The nanobody covers a patch on a thioredoxin family protein from the TACK group, where a helix presents tryptophan, isoleucine and threonine side chains. Beside it lie a glycine-rich loop, offering exposed backbone and an aspartate, and another loop bearing a tryptophan.

Target sequence: MKAKKLIIVSADWDPLHKKLVKVAQKISAEYNLEIEELKEDWIFLTKYGEKDELGGADIPQIFLELKNGKIIHIMTKMPISEQGKIDEEKAIKILKEKIESILREKT

Starting nanobody: EVQLVESGGGLVQPGGSLTLSCAASGSISSLPYMAWYRQAPGKKRELVAGIAKNGKRSYMDSVKGRFTISRDNAKNSVYLQMNSLRAEDTAVYYCAAMRVERGRRAWYWGQGTLVTVSS

The predicted pose of the binder on its target:
């Protein structure tokens, strides 16, 4: 199973936007993936995104698109350290583990 | 803050039709997204249909071709036309709206309207 791109659903006004794009660029470089940014695409978000108990969806979210066109959610928002700060290093670790798990499918 | 009130639910035979209405307490013209969700007993709430401010629409696979979502900004209302109803469409239907305000989003939900599809 091969991956094609990362898809980010976010908004310019969201404080996590720039940090998530920065993390995604590092992952993109490591895995040779394209990046697509979907700004305020609520249709895409509610179709493919992670939902809460009532069915609402939050931003930002990041997805992996496989070469067969399948779209898989891989992270919502960003992890927070015990000190309440955005933990970019942990975000990278989570994304790498999730991508590796998806790509390790039995063929 | 947005208040949403659904109406139009009821008992209908398989193959029948219903129109659900969702009236909002204020202007919906600036709301980026509105949708219908449903929840059957013992099941998770699921997205049925959504409509963006620009008129773009989406539907869950099982209702595509049978249901139509529409938006009337002048009446501050969103509608769900349900045709060719099946027993599996039995659920409480909820109107939902998403609002963006001061750099954050908020979801608003109606109280629901019951649709029962039964012979």
């Amino acid at each position: 199973m091969k991956a094609k791109k990362l898809i980010i659903v976010s908004a310019d006004w969201d404080p996590l936007h720039k940090k998530l794009v920065k993390v995604a660029q590092k992952i993109s470089a490591e895995y040779n993936l394209e990046i697509e940014e979907l700004k305020e695409d609520w249709i895409f978000l509610t179709k493919y995104g992670e939902k809460d108990e009532l069915g609402g969806a939050d931003i930002p979210q990041i997805f992996l698109e496989l070469k067969n066109g399948k779209i898989i959610h891989i992270m919502t928002k960003m992890p927070i350290s015990e000190q309440g700060k955005i933990d970019e290093e942990k975000a990278i670790k989570i994304l790498k583990e999730k991508i590796e798990s998806i790509l390790r499918e039995k063929t | 803050e947005v208040q949403l009130v659904e109406s139009g639910g009821g008992l209908v035979q398989p193959g029948g039709s219903l129109t659900l209405s969702c009236a909002a307490s204020g202007s919906i013209s600036s709301l980026p997204y509105m949708a219908w969700y449903r929840q059957a007993p013992g099941k998770k709430r699921e997205l049925v249909a959504g409509i963006a401010k620009n008129g773009k629409r989406s539907y869950m696979d099982s209702v595509k071709g049978r249901f139509t979502i529409s938006r009337d900004n002048a009446k501050n209302s969103v509608y769900l036309q349900m045709n060719s109803l099946r027993a599996e469409d039995t659920a409480v239907y909820y109107c939902a709206a998403m609002r963006v305000e001061r750099g954050r989003r908020a979801w608003y939900w109606g109280q629901g309207t019951l649709v029962t599809v039964s012979s």

Residues are numbered sequentially along each chain, not by an antibody scheme. All structures and binding effects described here come from calculation rather than experiment.

At the start, all three of the binder's CDR loops meet the target helix, at Trp42, Ile43 or Thr46. CDR3 also reaches target Trp13 and the stretch from Gly56 to Asp58, while framework residues cover target Leu54 and Gly55. Each candidate is made from, and compared with, the parent sequence, meaning the best design so far.

The first candidate combines K56R in CDR2 with W107F in CDR3, and the predicted effect is strongly negative. In the parent sequence, Lys56 rests on target Ile43, while Trp107 lies against target Thr46 and Gly56 and hydrogen-bonds to the Ala57 backbone. Phenylalanine cannot donate that bond, a plausible cost, but the complex is not reliably modelled and the changes cannot be separated.

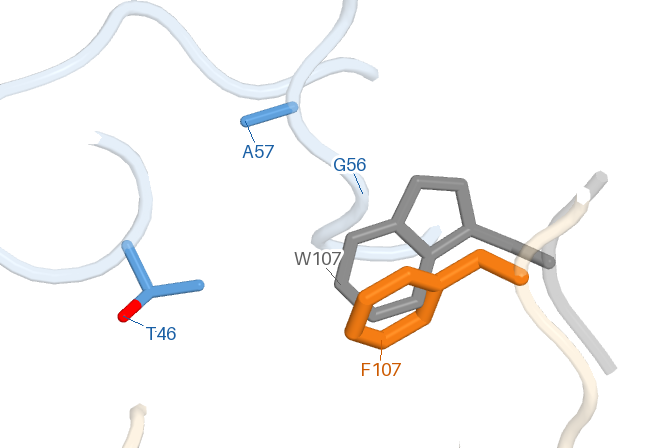
W107F beside target Thr46, Gly56 and Ala57, with the old side chain in gray, the new one in orange and target residues in blue. The close-ups each come from a single predicted structure, whose polar contacts are dashed; the text counts only contacts that most of the models share.

S58W, in CDR2, has a strongly negative predicted effect. The binder's small Ser58 sits against target Ile43, and with tryptophan there no dependable binding arrangement emerges. The indole may be too bulky to fit beside the helix.

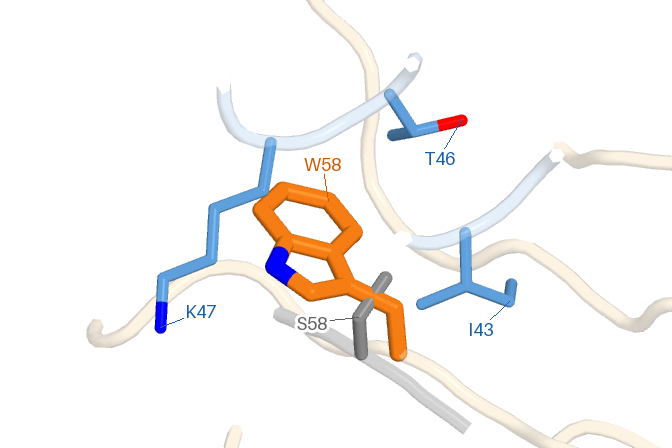
S58W with target Ile43, Thr46 and Lys47.

For W107T, the predicted effect is negative. Threonine is probably too short to cover target Thr46 and Gly56 and reach the Ala57 backbone as tryptophan does, although its own contacts remain uncertain.

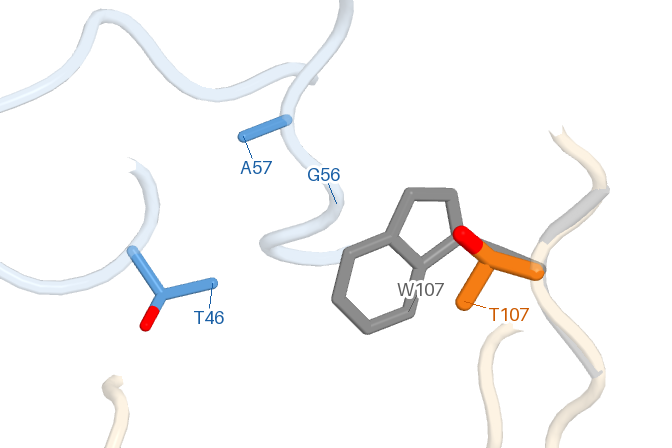
W107T near target Thr46, Gly56 and Ala57, with the candidate overlaid on the parent complex.

Pairing S58F with W107F gives a strongly negative predicted effect. A large ring replaces the serine next to target Ile43, and the binder loses the indole NH that bonds to target Ala57. Either could be responsible, and the candidate cannot be placed on the target with confidence.

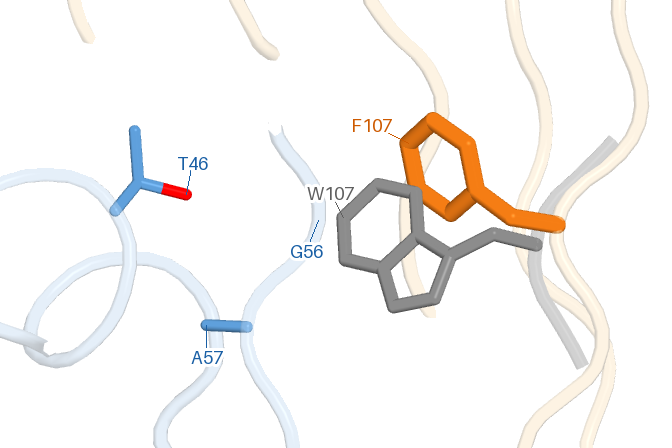
W107F alongside target Thr46, Gly56 and Ala57.

With M98V in CDR3, the predicted effect is strongly positive. Valine contacts target Trp42 just as methionine does, but binder Arg105 and Trp107 now lie against that ring too. The shorter, branched side chain may leave room for CDR3 to close around it. This candidate becomes the parent sequence.

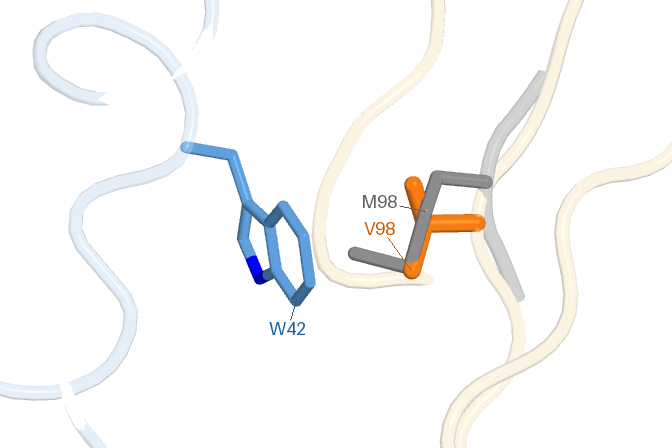
M98V next to target Trp42.

Y33N in CDR1 and R104K in CDR3 together have a strongly negative predicted effect. Binder Tyr33 spans target Trp42, Ile43 and Thr46 and hydrogen-bonds to the threonine, whereas Arg104 only grazes target Trp13. Losing the aromatic ring seems the likelier cause, but neither change is tested alone and the new contacts are unresolved.

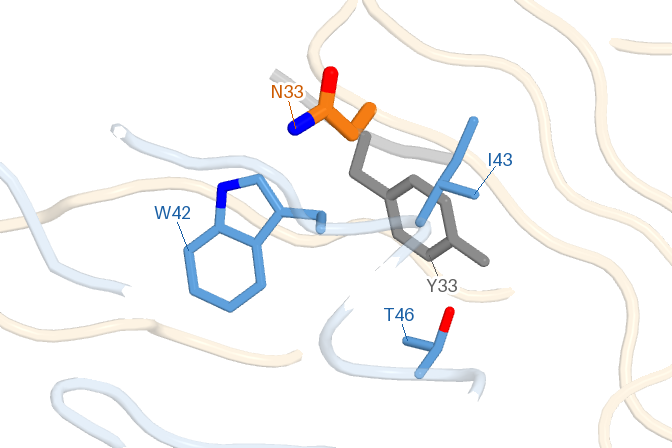
Y33N superimposed on the parent complex, with target Trp42, Ile43 and Thr46.

When Y33R is combined with A52T in CDR2, the predicted effect is strongly negative. The binder adopts a different orientation, in which Arg33 retains only target Trp42 from the tyrosine's partners. Binder position 52 trades a faint contact with target Ile43 for one with Glu40. A flexible, charged arginine appears a poor substitute for a flat ring on this largely nonpolar face, though A52T may contribute.

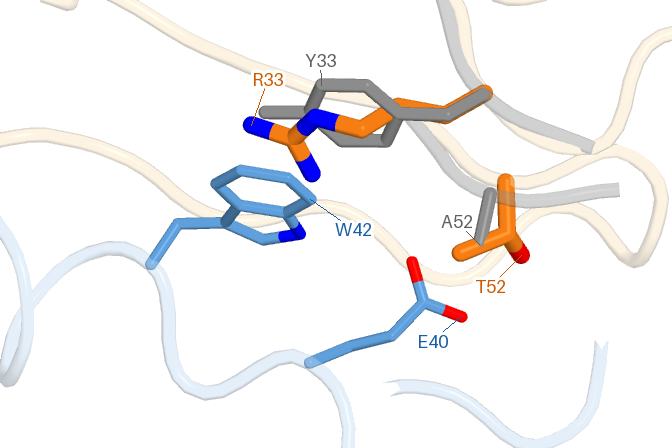
Y33R and A52T with target Glu40 and Trp42, the parent binder overlaid on the new arrangement.

The predicted effect of A52S with R104Y is negative. Both positions stay marginal, with binder residue 52 moving from target Ile43 to Glu40 and residue 104 from target Trp13 to Pro15. The whole binder shifts, however. Its Pro32 leaves target Trp42 for Trp13, and its Tyr33 loses target Ile43 and the hydrogen bond to Thr46. New contacts of binder Leu47 with target Trp42 and binder Val98 with target Trp13 apparently do not compensate.

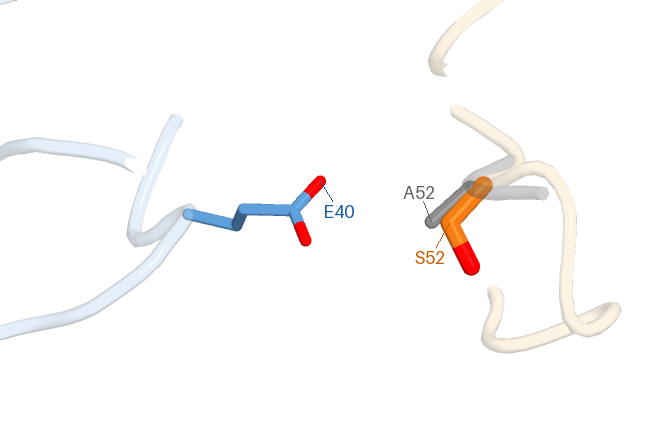
A52S near target Glu40, with the parent binder superimposed on the new arrangement.

A candidate carrying K56F and W107Y shows a strongly negative predicted effect. It alters the binder's lysine on target Ile43 and its tryptophan, which now touches target Trp42, Thr46, Gly56 and Ala57. No trustworthy complex results. Tyrosine can donate a hydrogen bond, but its geometry may not suit this site, and a cost from K56F cannot be excluded.

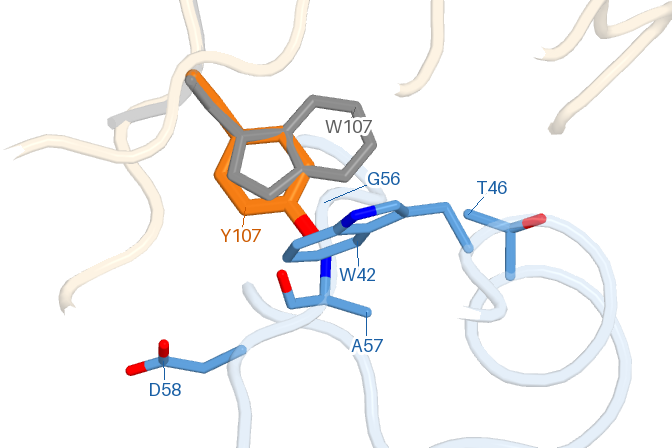
W107Y overlaid on the parent complex, among target Trp42, Thr46, Gly56, Ala57 and Asp58.

W107R alone is strongly negative in its predicted effect. In place of tryptophan, Arg107 forms salt bridges with target Asp52 and Asp58 and hydrogen bonds to the Gly56 and Ala57 backbone, but no longer lies against Trp42 or Thr46. The binder also slides, with the same gains and losses elsewhere as under A52S with R104Y. Added polar contacts seem unable to repay a disturbed fit on the helix.

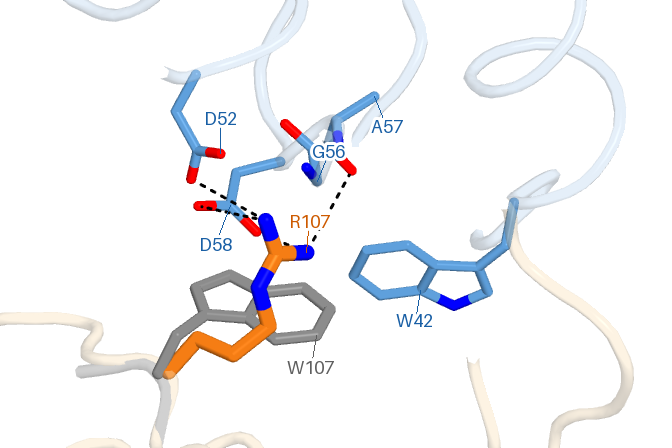
W107R with target Trp42, Asp52, Gly56, Ala57 and Asp58, the parent binder overlaid on the new arrangement.

For W107S, the predicted effect is strongly negative. Serine offers little of the surface with which tryptophan bridges the target's helix and glycine-rich loop. It probably leaves a gap, although the model settles on no clear placement.

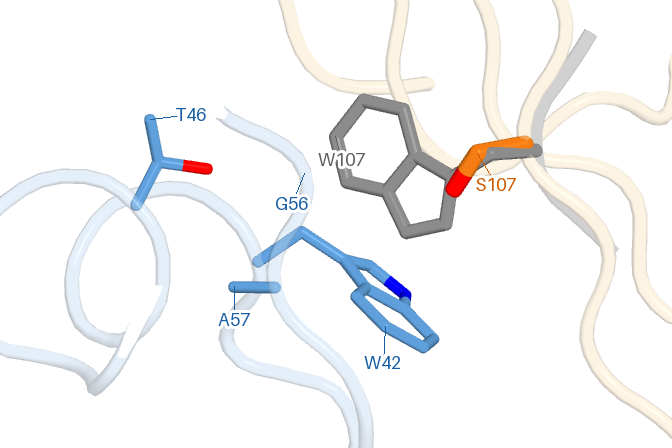
W107S beside target Trp42, Thr46, Gly56 and Ala57.

G103S, in CDR3, has an essentially neutral predicted effect. Where glycine only brushes target Trp13, serine rests against it and hydrogen-bonds to its backbone. The contacts do not explain why this brings no benefit, and the parent sequence keeps its glycine.

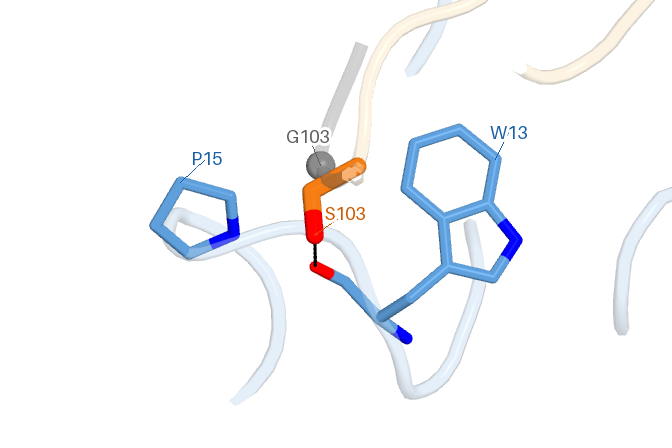
G103S with target Trp13 and Pro15.

The change W107N produces a strongly negative predicted effect. Asparagine has an NH donor but lacks the broad ring that lies against target Trp42, Thr46 and Gly56. Its contacts cannot be assigned reliably, but the result suggests that a donor alone is not enough here.

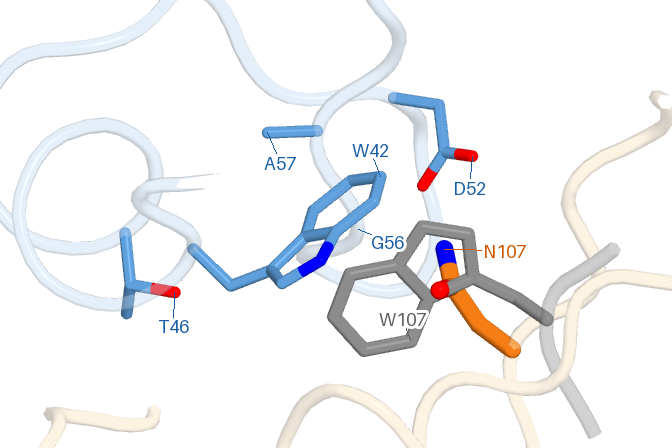
W107N among target Trp42, Thr46, Asp52, Gly56 and Ala57.

With V100I in CDR3, the predicted effect is about neutral. Both branched, nonpolar side chains lean on target Trp13, so the extra carbon seems tolerated without adding anything useful. Valine is retained.

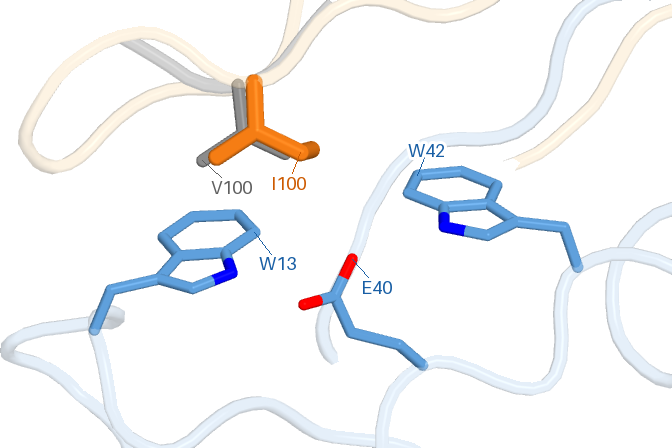
V100I near target Trp13, Glu40 and Trp42.

Together, A52D and K56L have a negligible predicted effect. The binder's new Asp52 meets target Ile43 more fully than alanine does, and its Leu56 keeps the lysine's contact with the same residue. This part of CDR2 may be permissive about charge, or the changes may offset each other. Neither is carried forward.

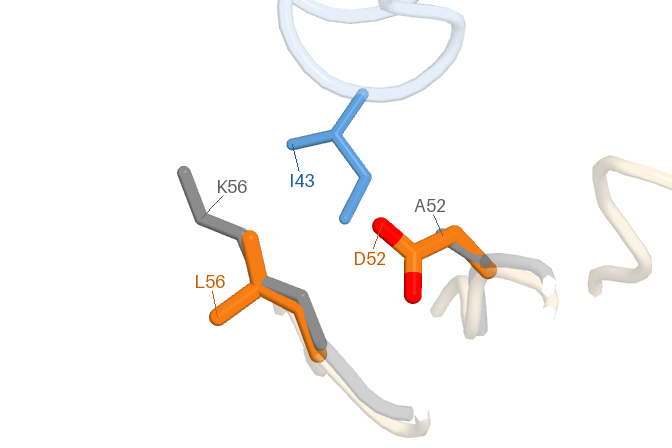
K56L and A52D around target Ile43.

The predicted effect of G103Y is negative. Glycine's faint contact with target Trp13 gives way to equally faint tyrosine contacts with Trp13, Asp14 and Pro15, which do not account for the loss. Since serine is tolerated here, bulk is a likelier problem than a strict need for glycine.

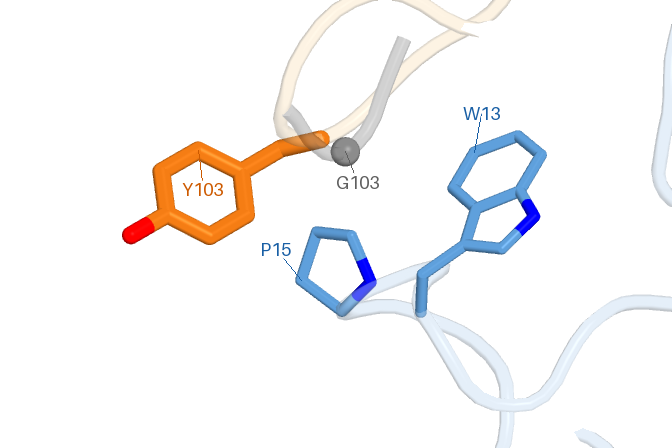
G103Y beside target Trp13 and Pro15.

Combining Y33F with R105P in CDR3 gives a positive predicted effect. Binder Phe33 still covers target Trp42, Ile43 and Thr46, without the tyrosine's hydrogen bond. Pro105 keeps the arginine's contacts with target Trp13, Trp42 and Asp58 and adds Ile59. The salt bridge to target Asp58 passes to binder Arg104, which also hydrogen-bonds to the target's Ile59 backbone.

Against this, Arg104 approaches the like charge of target Lys77, and binder Leu47 loses contact with target Thr46. Proline may stiffen CDR3 in a suitable shape, but neither change can be credited alone. Both enter the parent sequence.

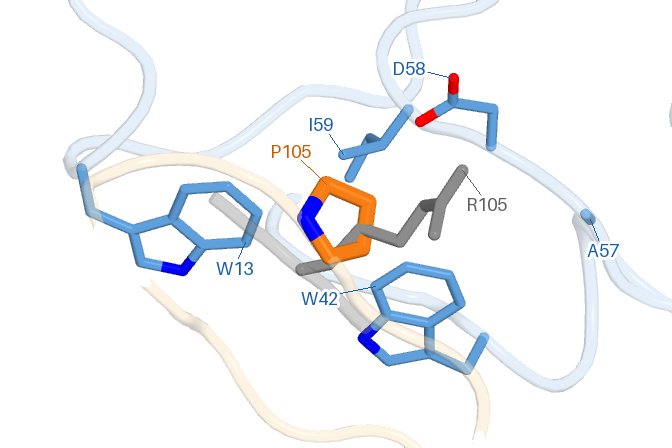
R105P with target Trp13, Trp42, Ala57, Asp58 and Ile59.

For S58V with V98F, the predicted effect is strongly negative. In the parent sequence, Ser58 touches target Ile43 and Val98 touches target Trp42, whereas the candidate finds no convincing fit. Phenylalanine could crowd the residues gathered around Trp42, and valine may fit poorly beside Ile43, but their shares are unknown.

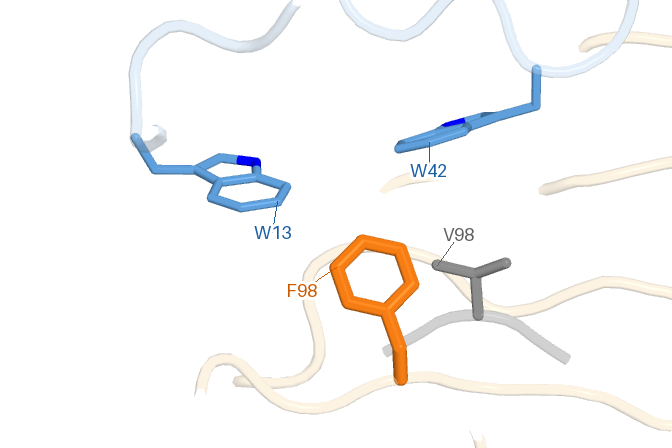
V98F near target Trp13 and Trp42.

The best design overall carries Y33F, M98V and R105P. Their combined predicted effect relative to the start is strongly positive, and the interface is modelled with confidence.

Final nanobody: EVQLVESGGGLVQPGGSLTLSCAASGSISSLPFMAWYRQAPGKKRELVAGIAKNGKRSYMDSVKGRFTISRDNAKNSVYLQMNSLRAEDTAVYYCAAVRVERGRPAWYWGQGTLVTVSS

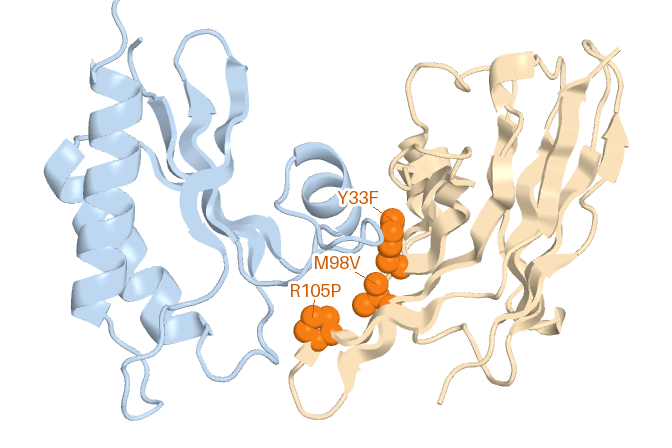
The whole final complex, with the target in pale blue, the binder in pale orange and the side chains that differ from the start as orange spheres.

The predictions favor a binder that surrounds target Trp42 with closely fitting nonpolar side chains while holding the glycine-rich loop. Binder Trp107 does both, through its broad ring and its hydrogen bond to the target's Ala57 backbone. Compact valine is preferred to methionine at binder position 98, and an aromatic ring at 33 covers the helix with no apparent need for a hydroxyl. Alongside Phe33, the models favor Pro105, with Arg104 pairing with target Asp58. Binder Pro32 on target Trp42, and framework Tyr37, Arg45 and Trp109 over target Leu54 and Gly55, also support the modelled interface, though none is varied here.

There is some latitude at the binder's edges, where isoleucine at 100, serine at 103, or aspartate at 52 with leucine at 56 makes little difference. The predictions disfavor every tested replacement of Trp107, even one that adds salt bridges, as well as tryptophan at 58 and tyrosine at 103. On the weaker evidence of paired changes, they also favor keeping serine at 58 over valine or phenylalanine, and avoiding a bulky ring at 98 or a polar, nonaromatic side chain at 33.